# Editing a nanobody against propanediol dehydratase

The target is propanediol dehydratase from Lactobacillales.

Target sequence: MSMVAKPVIVVATDSKGQVLNQILFGIEEEQVAFKVEPTVRENTIASAYQAAISSHFGVGIAFDEKHAILHFKGFPENEPLFIVSVDDNESLMNLGINAARLVKGIPFKNLKKGGDL

Starting nanobody, numbered sequentially along its chain: QVQLQESGGGLVQPGGSLRLSCAASGRTSRLYLESWFRQAPGKEREFVAVASSGDKRTFYADSVQGRFTVSRDDAKNTVYLQMNSLKPEDTAVYYCAILLRVGPGTWEWYWGQGTQVTVSS

A model of the two together, with the target as the first chain:
Amino acid sequence: MSMVAKPVIVVATDSKGQVLNQILFGIEEEQVAFKVEPTVRENTIASAYQAAISSHFGVGIAFDEKHAILHFKGFPENEPLFIVSVDDNESLMNLGINAARLVKGIPFKNLKKGGDL
Amino acid sequence: QVQLQESGGGLVQPGGSLRLSCAASGRTSRLYLESWFRQAPGKEREFVAVASSGDKRTFYADSVQGRFTVSRDDAKNTVYLQMNSLKPEDTAVYYCAILLRVGPGTWEWYWGQGTQVTVSS
């Protein structure tokens, strides 16, 4: 009998720090299982997509020095759901919240300037 | 505007089957998710199944995996949820929902009114 919960959200990153912490805080507020895995792609959109493929529900997140990206494996690789600026802590937290809310089917938090342009 | 109408709910014995339908109209974007959710009395609404518009991949909640199947009739713009081996814990109002892109970086859920499924002897 397996005791390990299957992650519904995968966050792909090789770094620790404020960006990751804000994203994870958002996911934890919504109480959805997640896993942090190393990146295997250089392109950030591709990394988010690969994270989505690795996720049980198909939800993936990746980020770089400028943007954080929320993806779903059922969409084309070049069409992620959300892109936000890593310079906006509220948007990073809401990106994590929205990843969990995609799983739950509840209304998204607004993602503001920087990522949606 | 997107309009969703569920049908096919009813009373069924444990072990029985039902097929739910969700007829959609007014969809204006090529990127969307078609999902089924359910809500039992006194519980939070929960995810059941989803299919994407692109590659038509499907995903299921662990509690229904292997028993429920999503399918689509594109000509009728209708999504189906085939429910087999029904259990009393499957009793709930079942909702069809579409997540649709409504603008740049903006996504909205649209919901049907729900159809009751009752599994009882």
């Amino acid at each position: 009998m397996s005791m390990v919960a299957k992650p519904v959200i995968v966050v792909a990153t090789d770094s620790k720090g404020q960006v990751l912490n804000q994203i994870l805080f958002g996911i934890e507020e919504e109480q959805v299982a997640f896993k942090v895995e190393p990146t295997v792609r250089e392109n950030t959109i591709a990394s988010a997509y690969q994270a989505a493929i690795s996720s049980h529900f198909g939800v993936g997140i990746a980020f770089d020095e400028k943007h954080a990206i929320l993806h779903f494996k059922g969409f084309p690789e070049n069409e992620p759901l959300f892109i936000v600026s890593v310079d906006d802590n509220e948007s990073l937290m809401n990106l994590g919240i929205n990843a969990a809310r995609l799983v739950k089917g509840i209304p998204f938090k607004n993602l503001k300037k920087g990522g949606d342009l | 505007q997107v309009q969703l109408q569920e049908s096919g709910g009813g009373l069924v014995q444990p072990g029985g089957s039902l097929r739910l339908s969700c007829a959609a109209s007014g969809r204006t974007s090529r990127l969307y998710l078609e999902s089924w959710f359910r809500q039992a009395p006194g519980k939070e609404r929960e995810f059941v199944a989803v299919a994407s518009s692109g590659d038509k991949r499907t995903f299921y909640a662990d509690s229904v995996q292997g028993r429920f199947t999503v399918s689509r009739d594109d000509a009728k713009n209708t999504v189906y949820l085939q429910m087999n081996s029904l259990k009393p814990e499957d009793t709930a109002v079942y909702y069809c929902a579409i997540l649709l892109r409504v603008g740049p970086g903006t996504w909205e859920w649209y919901w049907g009114q729900g159809t009751q499924v009752t599994v009882s002897s």

All structures and binding effects described here come from computation, not from measurement.

## R30N and W109G

What happens when the binder takes R30N in CDR1 and W109G in CDR3?

Result: Predicted binding is weaker, so the starting design remains the current lead. In the lead, R30 forms a salt bridge with target E79, and W109 rests against target G105. The variant gives up both the charge and the ring, and cannot be placed reliably on the target.

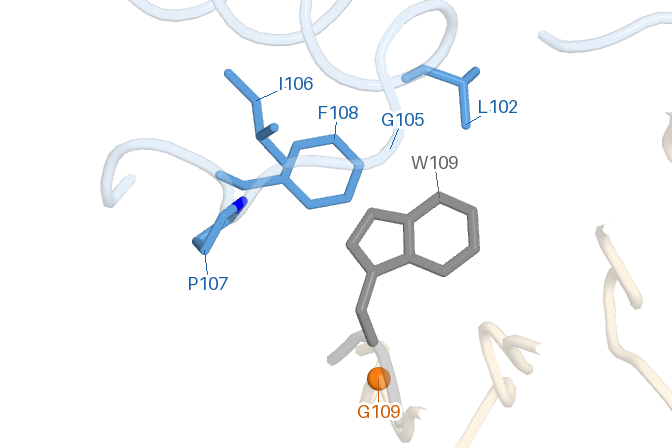
W109G overlaid on the earlier pose, with the old side chain gray, the new residue orange, and target L102, G105 and I106 blue. Each close-up shows one of several predicted models, with close polar atoms joined by dashes; the text counts only contacts that most of the models share.

## L33F and G105K

How does the binder fare with L33F in CDR1 and G105K in CDR3?

Result: The pair is computed to be unfavorable. L33 nestles against target F72 and F75, while the binder's own G105 grazes target F82 and D116. Larger residues may crowd either site, but no dependable pose confirms this.

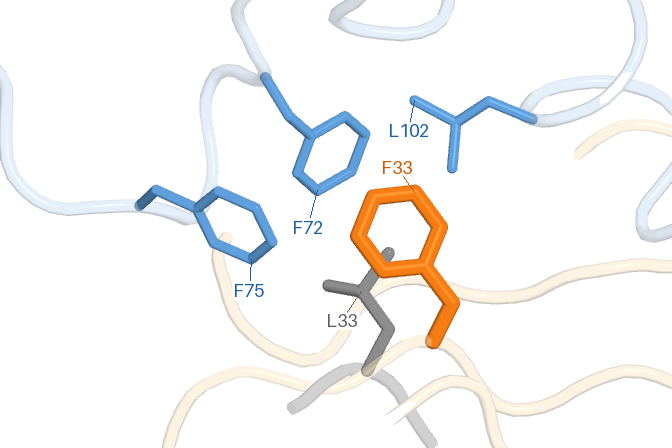
L33F beside target F72, F75 and L102.

## L31E and L33V

What follows from changing both CDR1 leucines, as L31E and L33V?

Result: Predicted binding weakens. L31 lies against target P76 and E79, where glutamate could be repelled. Valine at 33 may fall short of target F72 and F75. With the variant's pose uncertain, both explanations are inferences.

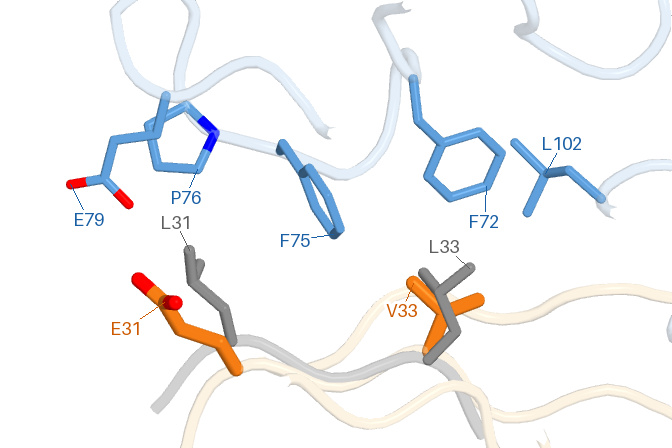
L31E and L33V with target F72, F75, P76 and E79.

## G105R and W109L

What do G105R and W109L do in the binder's CDR3?

Result: Predicted binding is much weaker. Arginine adds bulk and charge near target F82 and D116, while leucine offers target G105 less surface than tryptophan. No trustworthy pose emerges, and the effects cannot be separated.

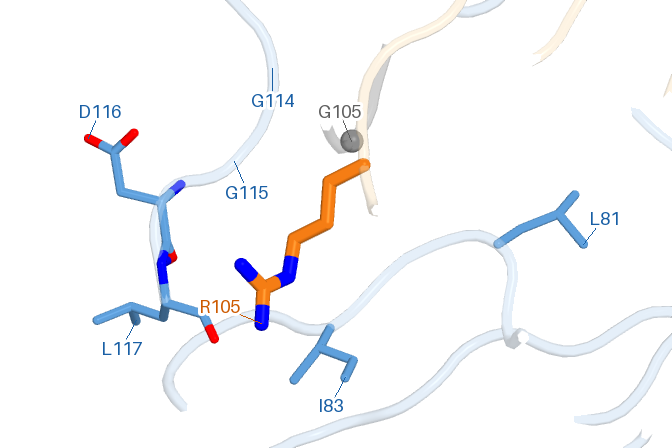
Binder G105R near target L81, I83 and D116.

## D55E

Does lengthening an acidic CDR2 side chain, D55E, matter?

Result: Predicted binding is about the same, and the edit is not kept. D55 only brushes target K73 and G74, whereas glutamate settles against target G74 and F75. Binder R57 gains a hydrogen bond to target Y49 and escapes the like charge of K73, but binder L31 loses target P76. These changes may cancel.

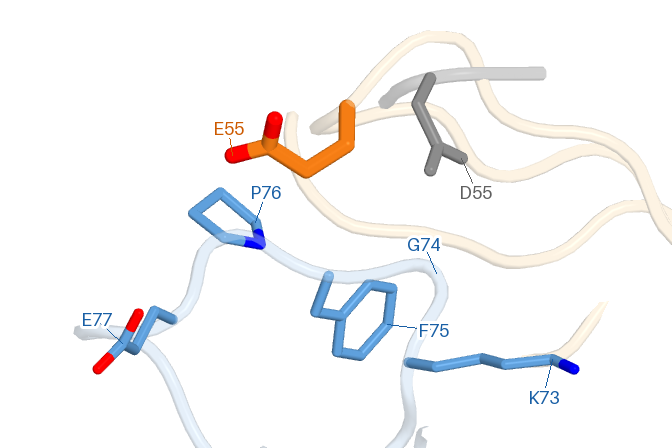
D55E alongside target K73, G74 and F75.

## L31F

How does an aromatic ring in CDR1, L31F, compare with leucine?

Result: The edit is computed to be unfavorable. Phenylalanine keeps contact with target P76 but not target E79, and binder R30 loses its salt bridge to E79. The cost may come partly from disturbing this neighbor.

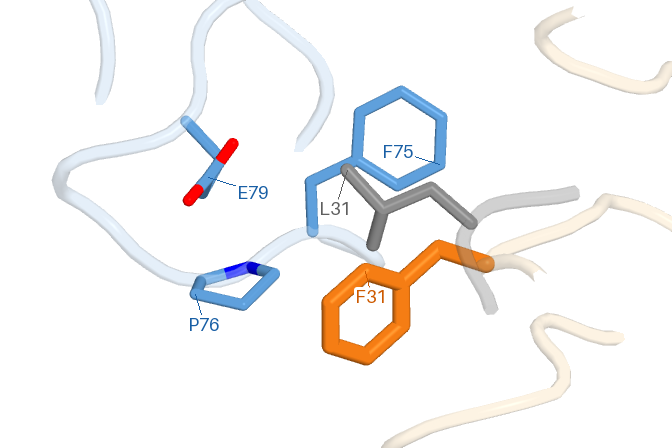
L31F with target F75, P76 and E79.

## W109D

What is the effect of W109D alone in CDR3?

Result: Predicted binding is weaker, and the pose is unresolved. Target G105 has no side chain, so tryptophan can lie close to its backbone. A small, charged aspartate probably cannot replace that broad contact.

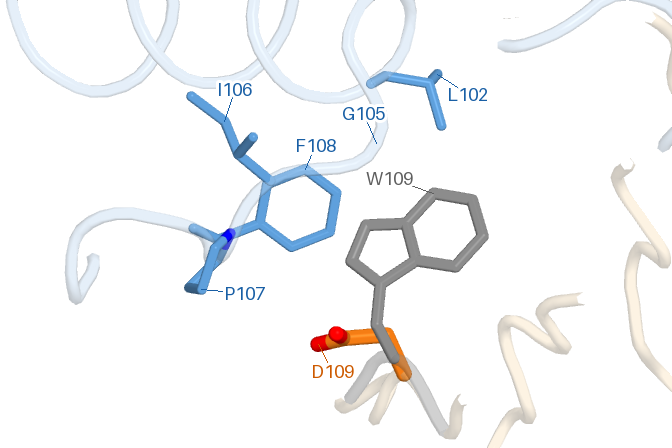
W109D overlaid on the earlier pose, near target L102, G105 and I106.

## D55N

What if D55N removes a negative charge from CDR2?

Result: Predicted binding is essentially unchanged, and the current lead stays. Where aspartate makes only light contact, asparagine hydrogen-bonds to the backbone of target K73 and meets target G74, adding a bond between backbones. Such bonds may gain little because they replace bonds to water.

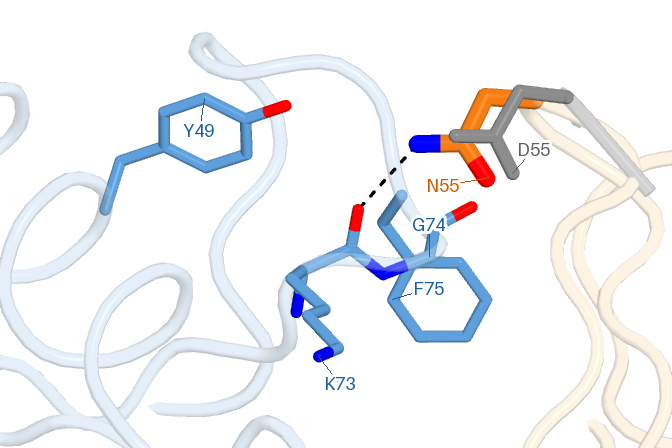
D55N beside target Y49, K73 and G74.

## W107L

How does the binder respond to W107L in CDR3?

Result: This edit is computed to be strongly unfavorable. W107 sits among target F75, L81, F82 and F108 and hydrogen-bonds to the L81 backbone. The variant has no reliable pose. Leucine is also hydrophobic, so this patch seems to need tryptophan's size and shape as well.

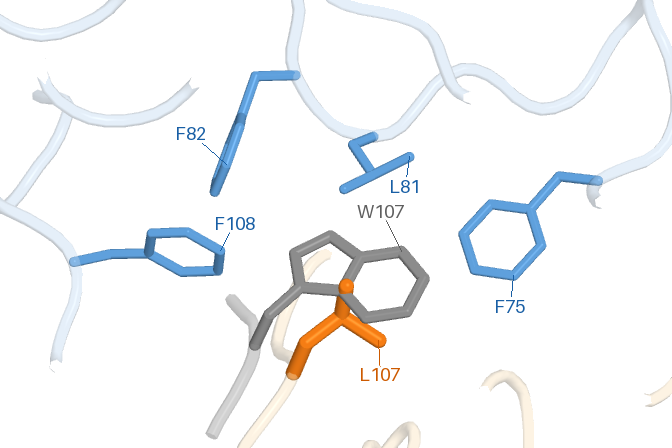
W107L overlaid on the earlier pose, among target F75, L81, F82 and F108.

## F59L and W107N

What comes of combining F59L in CDR2 with W107N in CDR3?

Result: The variant has weaker predicted binding and an uncertain placement. In the current lead, F59 contacts target F72 and K73. Polar asparagine seems ill suited to the hydrophobic patch around binder W107, though this pair isolates neither edit.

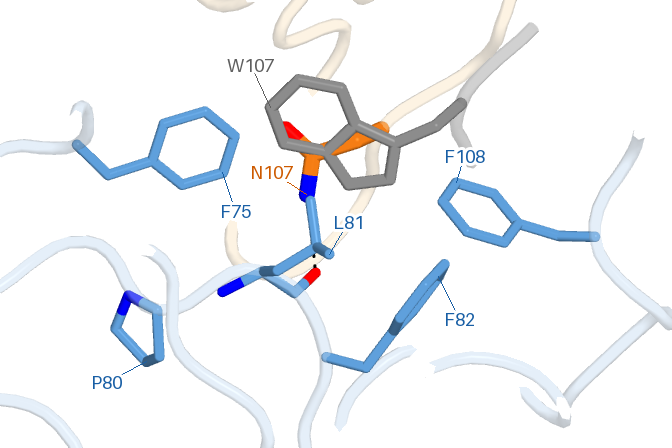
W107N with target F75, L81, F82 and F108.

## L33Y and W109L

How do L33Y in CDR1 and W109L in CDR3 perform together?

Result: They are computed to be unfavorable. Tyrosine may be too large for leucine's place against target F72 and F75, and the ring covering target G105 is gone. The new contacts cannot be modelled with confidence.

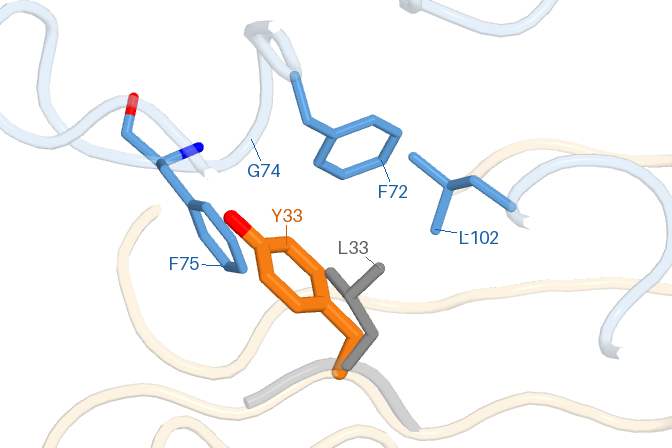
L33Y overlaid on the earlier pose, beside target F72, F75 and L102.

## R30Y and W109R

What happens with R30Y in CDR1 and W109R in CDR3?

Result: Predicted binding is far weaker. Tyrosine cannot form the salt bridge to target E79, and arginine brings charge to the largely nonpolar surroundings of target G105. Either could contribute, and no convincing pose is found.

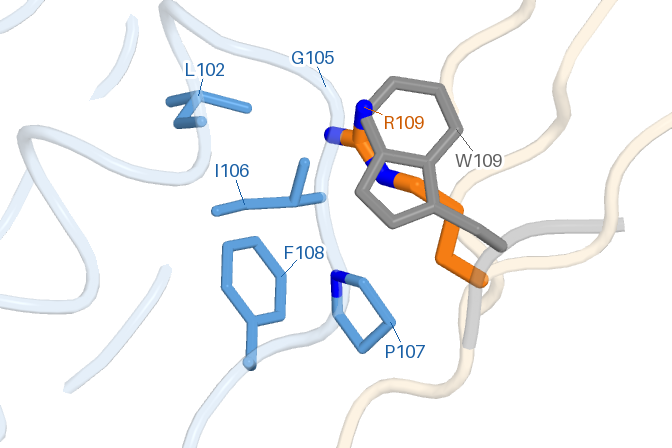
W109R near target L102, G105, I106 and F108.

## L31I

Does swapping leucine for its isomer in CDR1, L31I, make a difference?

Result: Yes, predicted binding is weaker. Leucine touches target P76 and E79, but isoleucine holds no consistent contact, and the binder shifts. It gains contacts with target F72, L102 and I106, while binder R30, L33 and F47 lose target E79, F75 and F57, respectively. Taken with L31F, this suggests that leucine's particular shape matters.

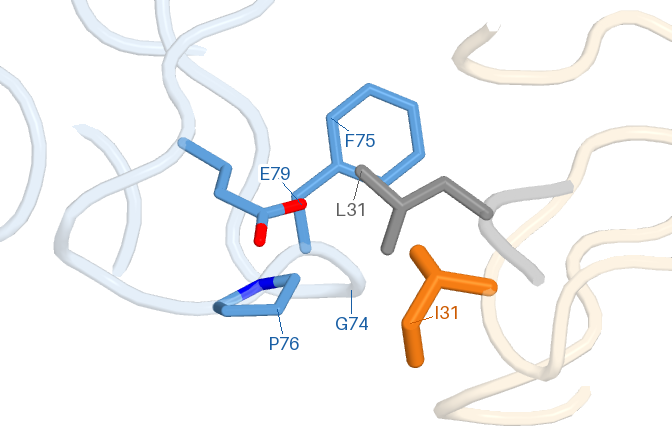
L31I with target F75, P76 and E79.

## S52V and W107Y

What do S52V in CDR2 and W107Y in CDR3 yield?

Result: The combination is computed to be unfavorable, with no settled pose. S52 hydrogen-bonds to the backbone of target G74, which valine's side chain cannot do. Tyrosine stays aromatic but may not reproduce tryptophan's fit or its bond to target L81.

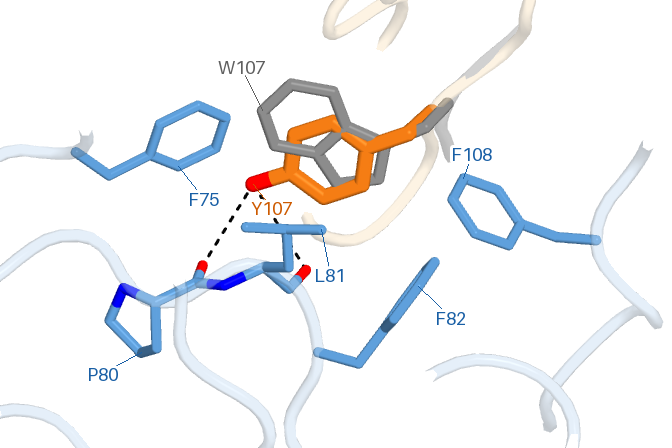
W107Y among target F75, L81, F82 and F108.

## Y32R and F59L

How does the binder fare with Y32R in CDR1 and F59L in CDR2?

Result: Predicted binding is stronger, and this variant becomes the current lead. Position 32 only skims target F75, before and after. L59 keeps the contacts with target F72 and K73 and adds target F57, while binder D55 gains a backbone hydrogen bond with target G74. The contacts point toward position 59, but neither edit can be credited alone.

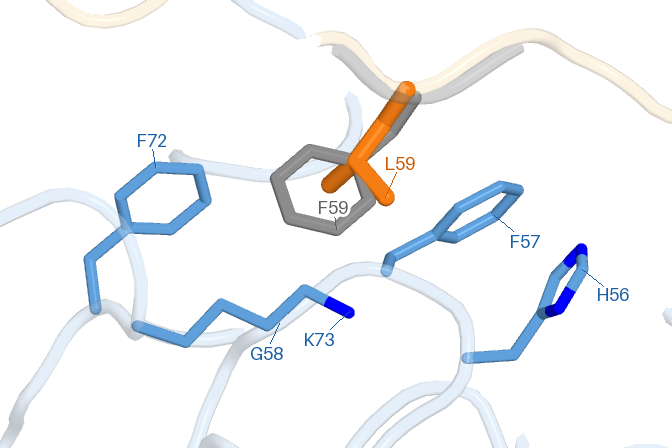
F59L beside target F57, F72 and K73.

## R30I and S52Q

What happens when this lead takes R30I in CDR1 and S52Q in CDR2?

Result: The pair is computed to be highly unfavorable. Isoleucine removes the charge that pairs with target E79, and glutamine may be too long for serine's place against target G74. The pose is too uncertain to check this.

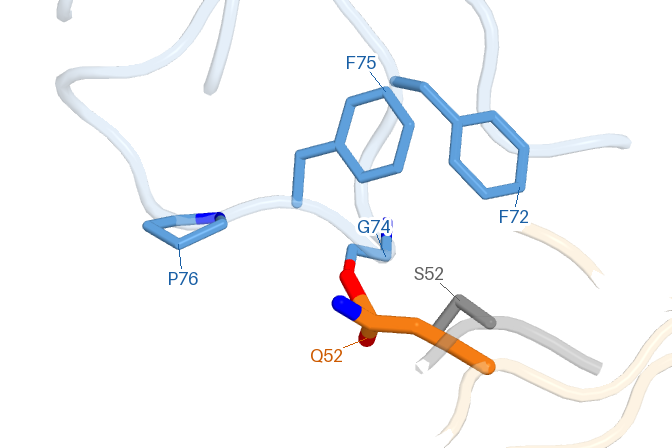
S52Q near target F72, G74 and F75.

## R32F and G54Q

What is the effect of R32F in CDR1 with G54Q in CDR2?

Result: Predicted binding is weaker, so R32 and G54 stay. Position 32 still hardly meets target F75. Q54 contacts target G74 more fully than glycine does, but binder D55 loses its backbone bond there. Glycine's flexibility may permit that bond, although R32F could also contribute.

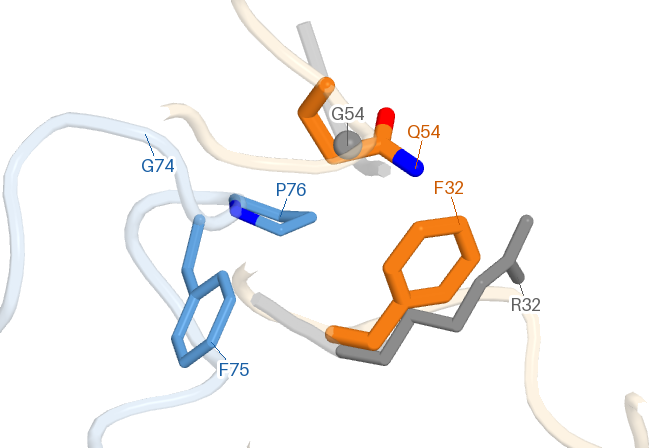
G54Q and R32F with target G74, F75 and P76.

## L59T

How does a smaller, polar residue in CDR2, L59T, compare with leucine?

Result: The edit is computed to be favorable and joins the current lead. Leucine lies against target F57, F72 and K73, whereas threonine touches target H56 and hydrogen-bonds to K73. Binder R57 trades its like-charge approach to K73 for a hydrogen bond to that residue's backbone. Binder V50 and S52 gain target F57 and F75, respectively. Threonine probably suits this polar edge and lets CDR2 settle closer.

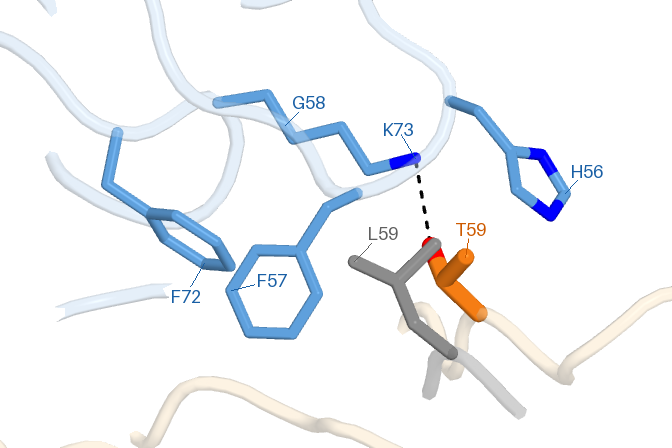
L59T beside target H56, F57, F72 and K73.

## The final design: Y32R and F59T

The best design overall carries Y32R and F59T, the latter reached through leucine. Its predicted binding is much stronger than that of the start, and its interface is modelled with moderate confidence.

Final sequence: QVQLQESGGGLVQPGGSLRLSCAASGRTSRLRLESWFRQAPGKEREFVAVASSGDKRTTYADSVQGRFTVSRDDAKNTVYLQMNSLKPEDTAVYYCAILLRVGPGTWEWYWGQGTQVTVSS

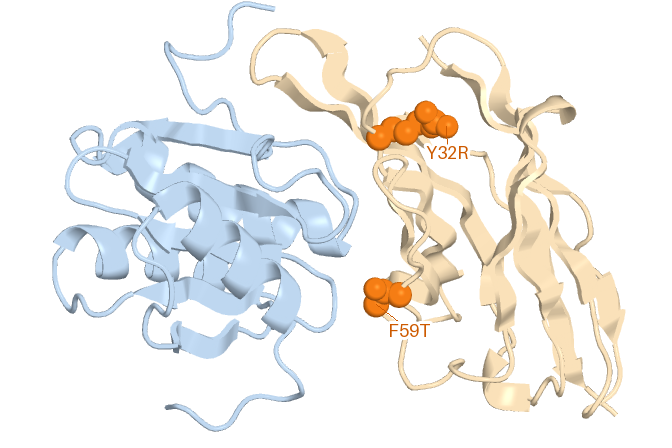
The final complex, with the target pale blue, the binder pale orange, and the Y32R and F59T side chains as orange spheres.

## What this target wants from a binder

The predictions favor tryptophan at binder position 107, against target F75, L81, F82 and F108, and at 109, over target L102, G105 and I106. At binder 31 they favor leucine over phenylalanine or isoleucine. At 59 they favor a small hydrogen-bonding side chain, threonine, beside target H56 and K73.

Less directly, since the evidence comes from paired edits, they favor keeping binder R30 opposite target E79, binder L33 against target F72 and F75, and the small binder residues S52 and G54 beside target G74. The binder's R32 is retained, but its own contribution is unknown. Position 55 accepts aspartate, glutamate or asparagine about equally.

The predictions argue against shrinking either tryptophan, reshaping the CDR1 leucines or removing the salt bridge. Even a conservative swap can weaken predicted binding when it disturbs the contacts around it.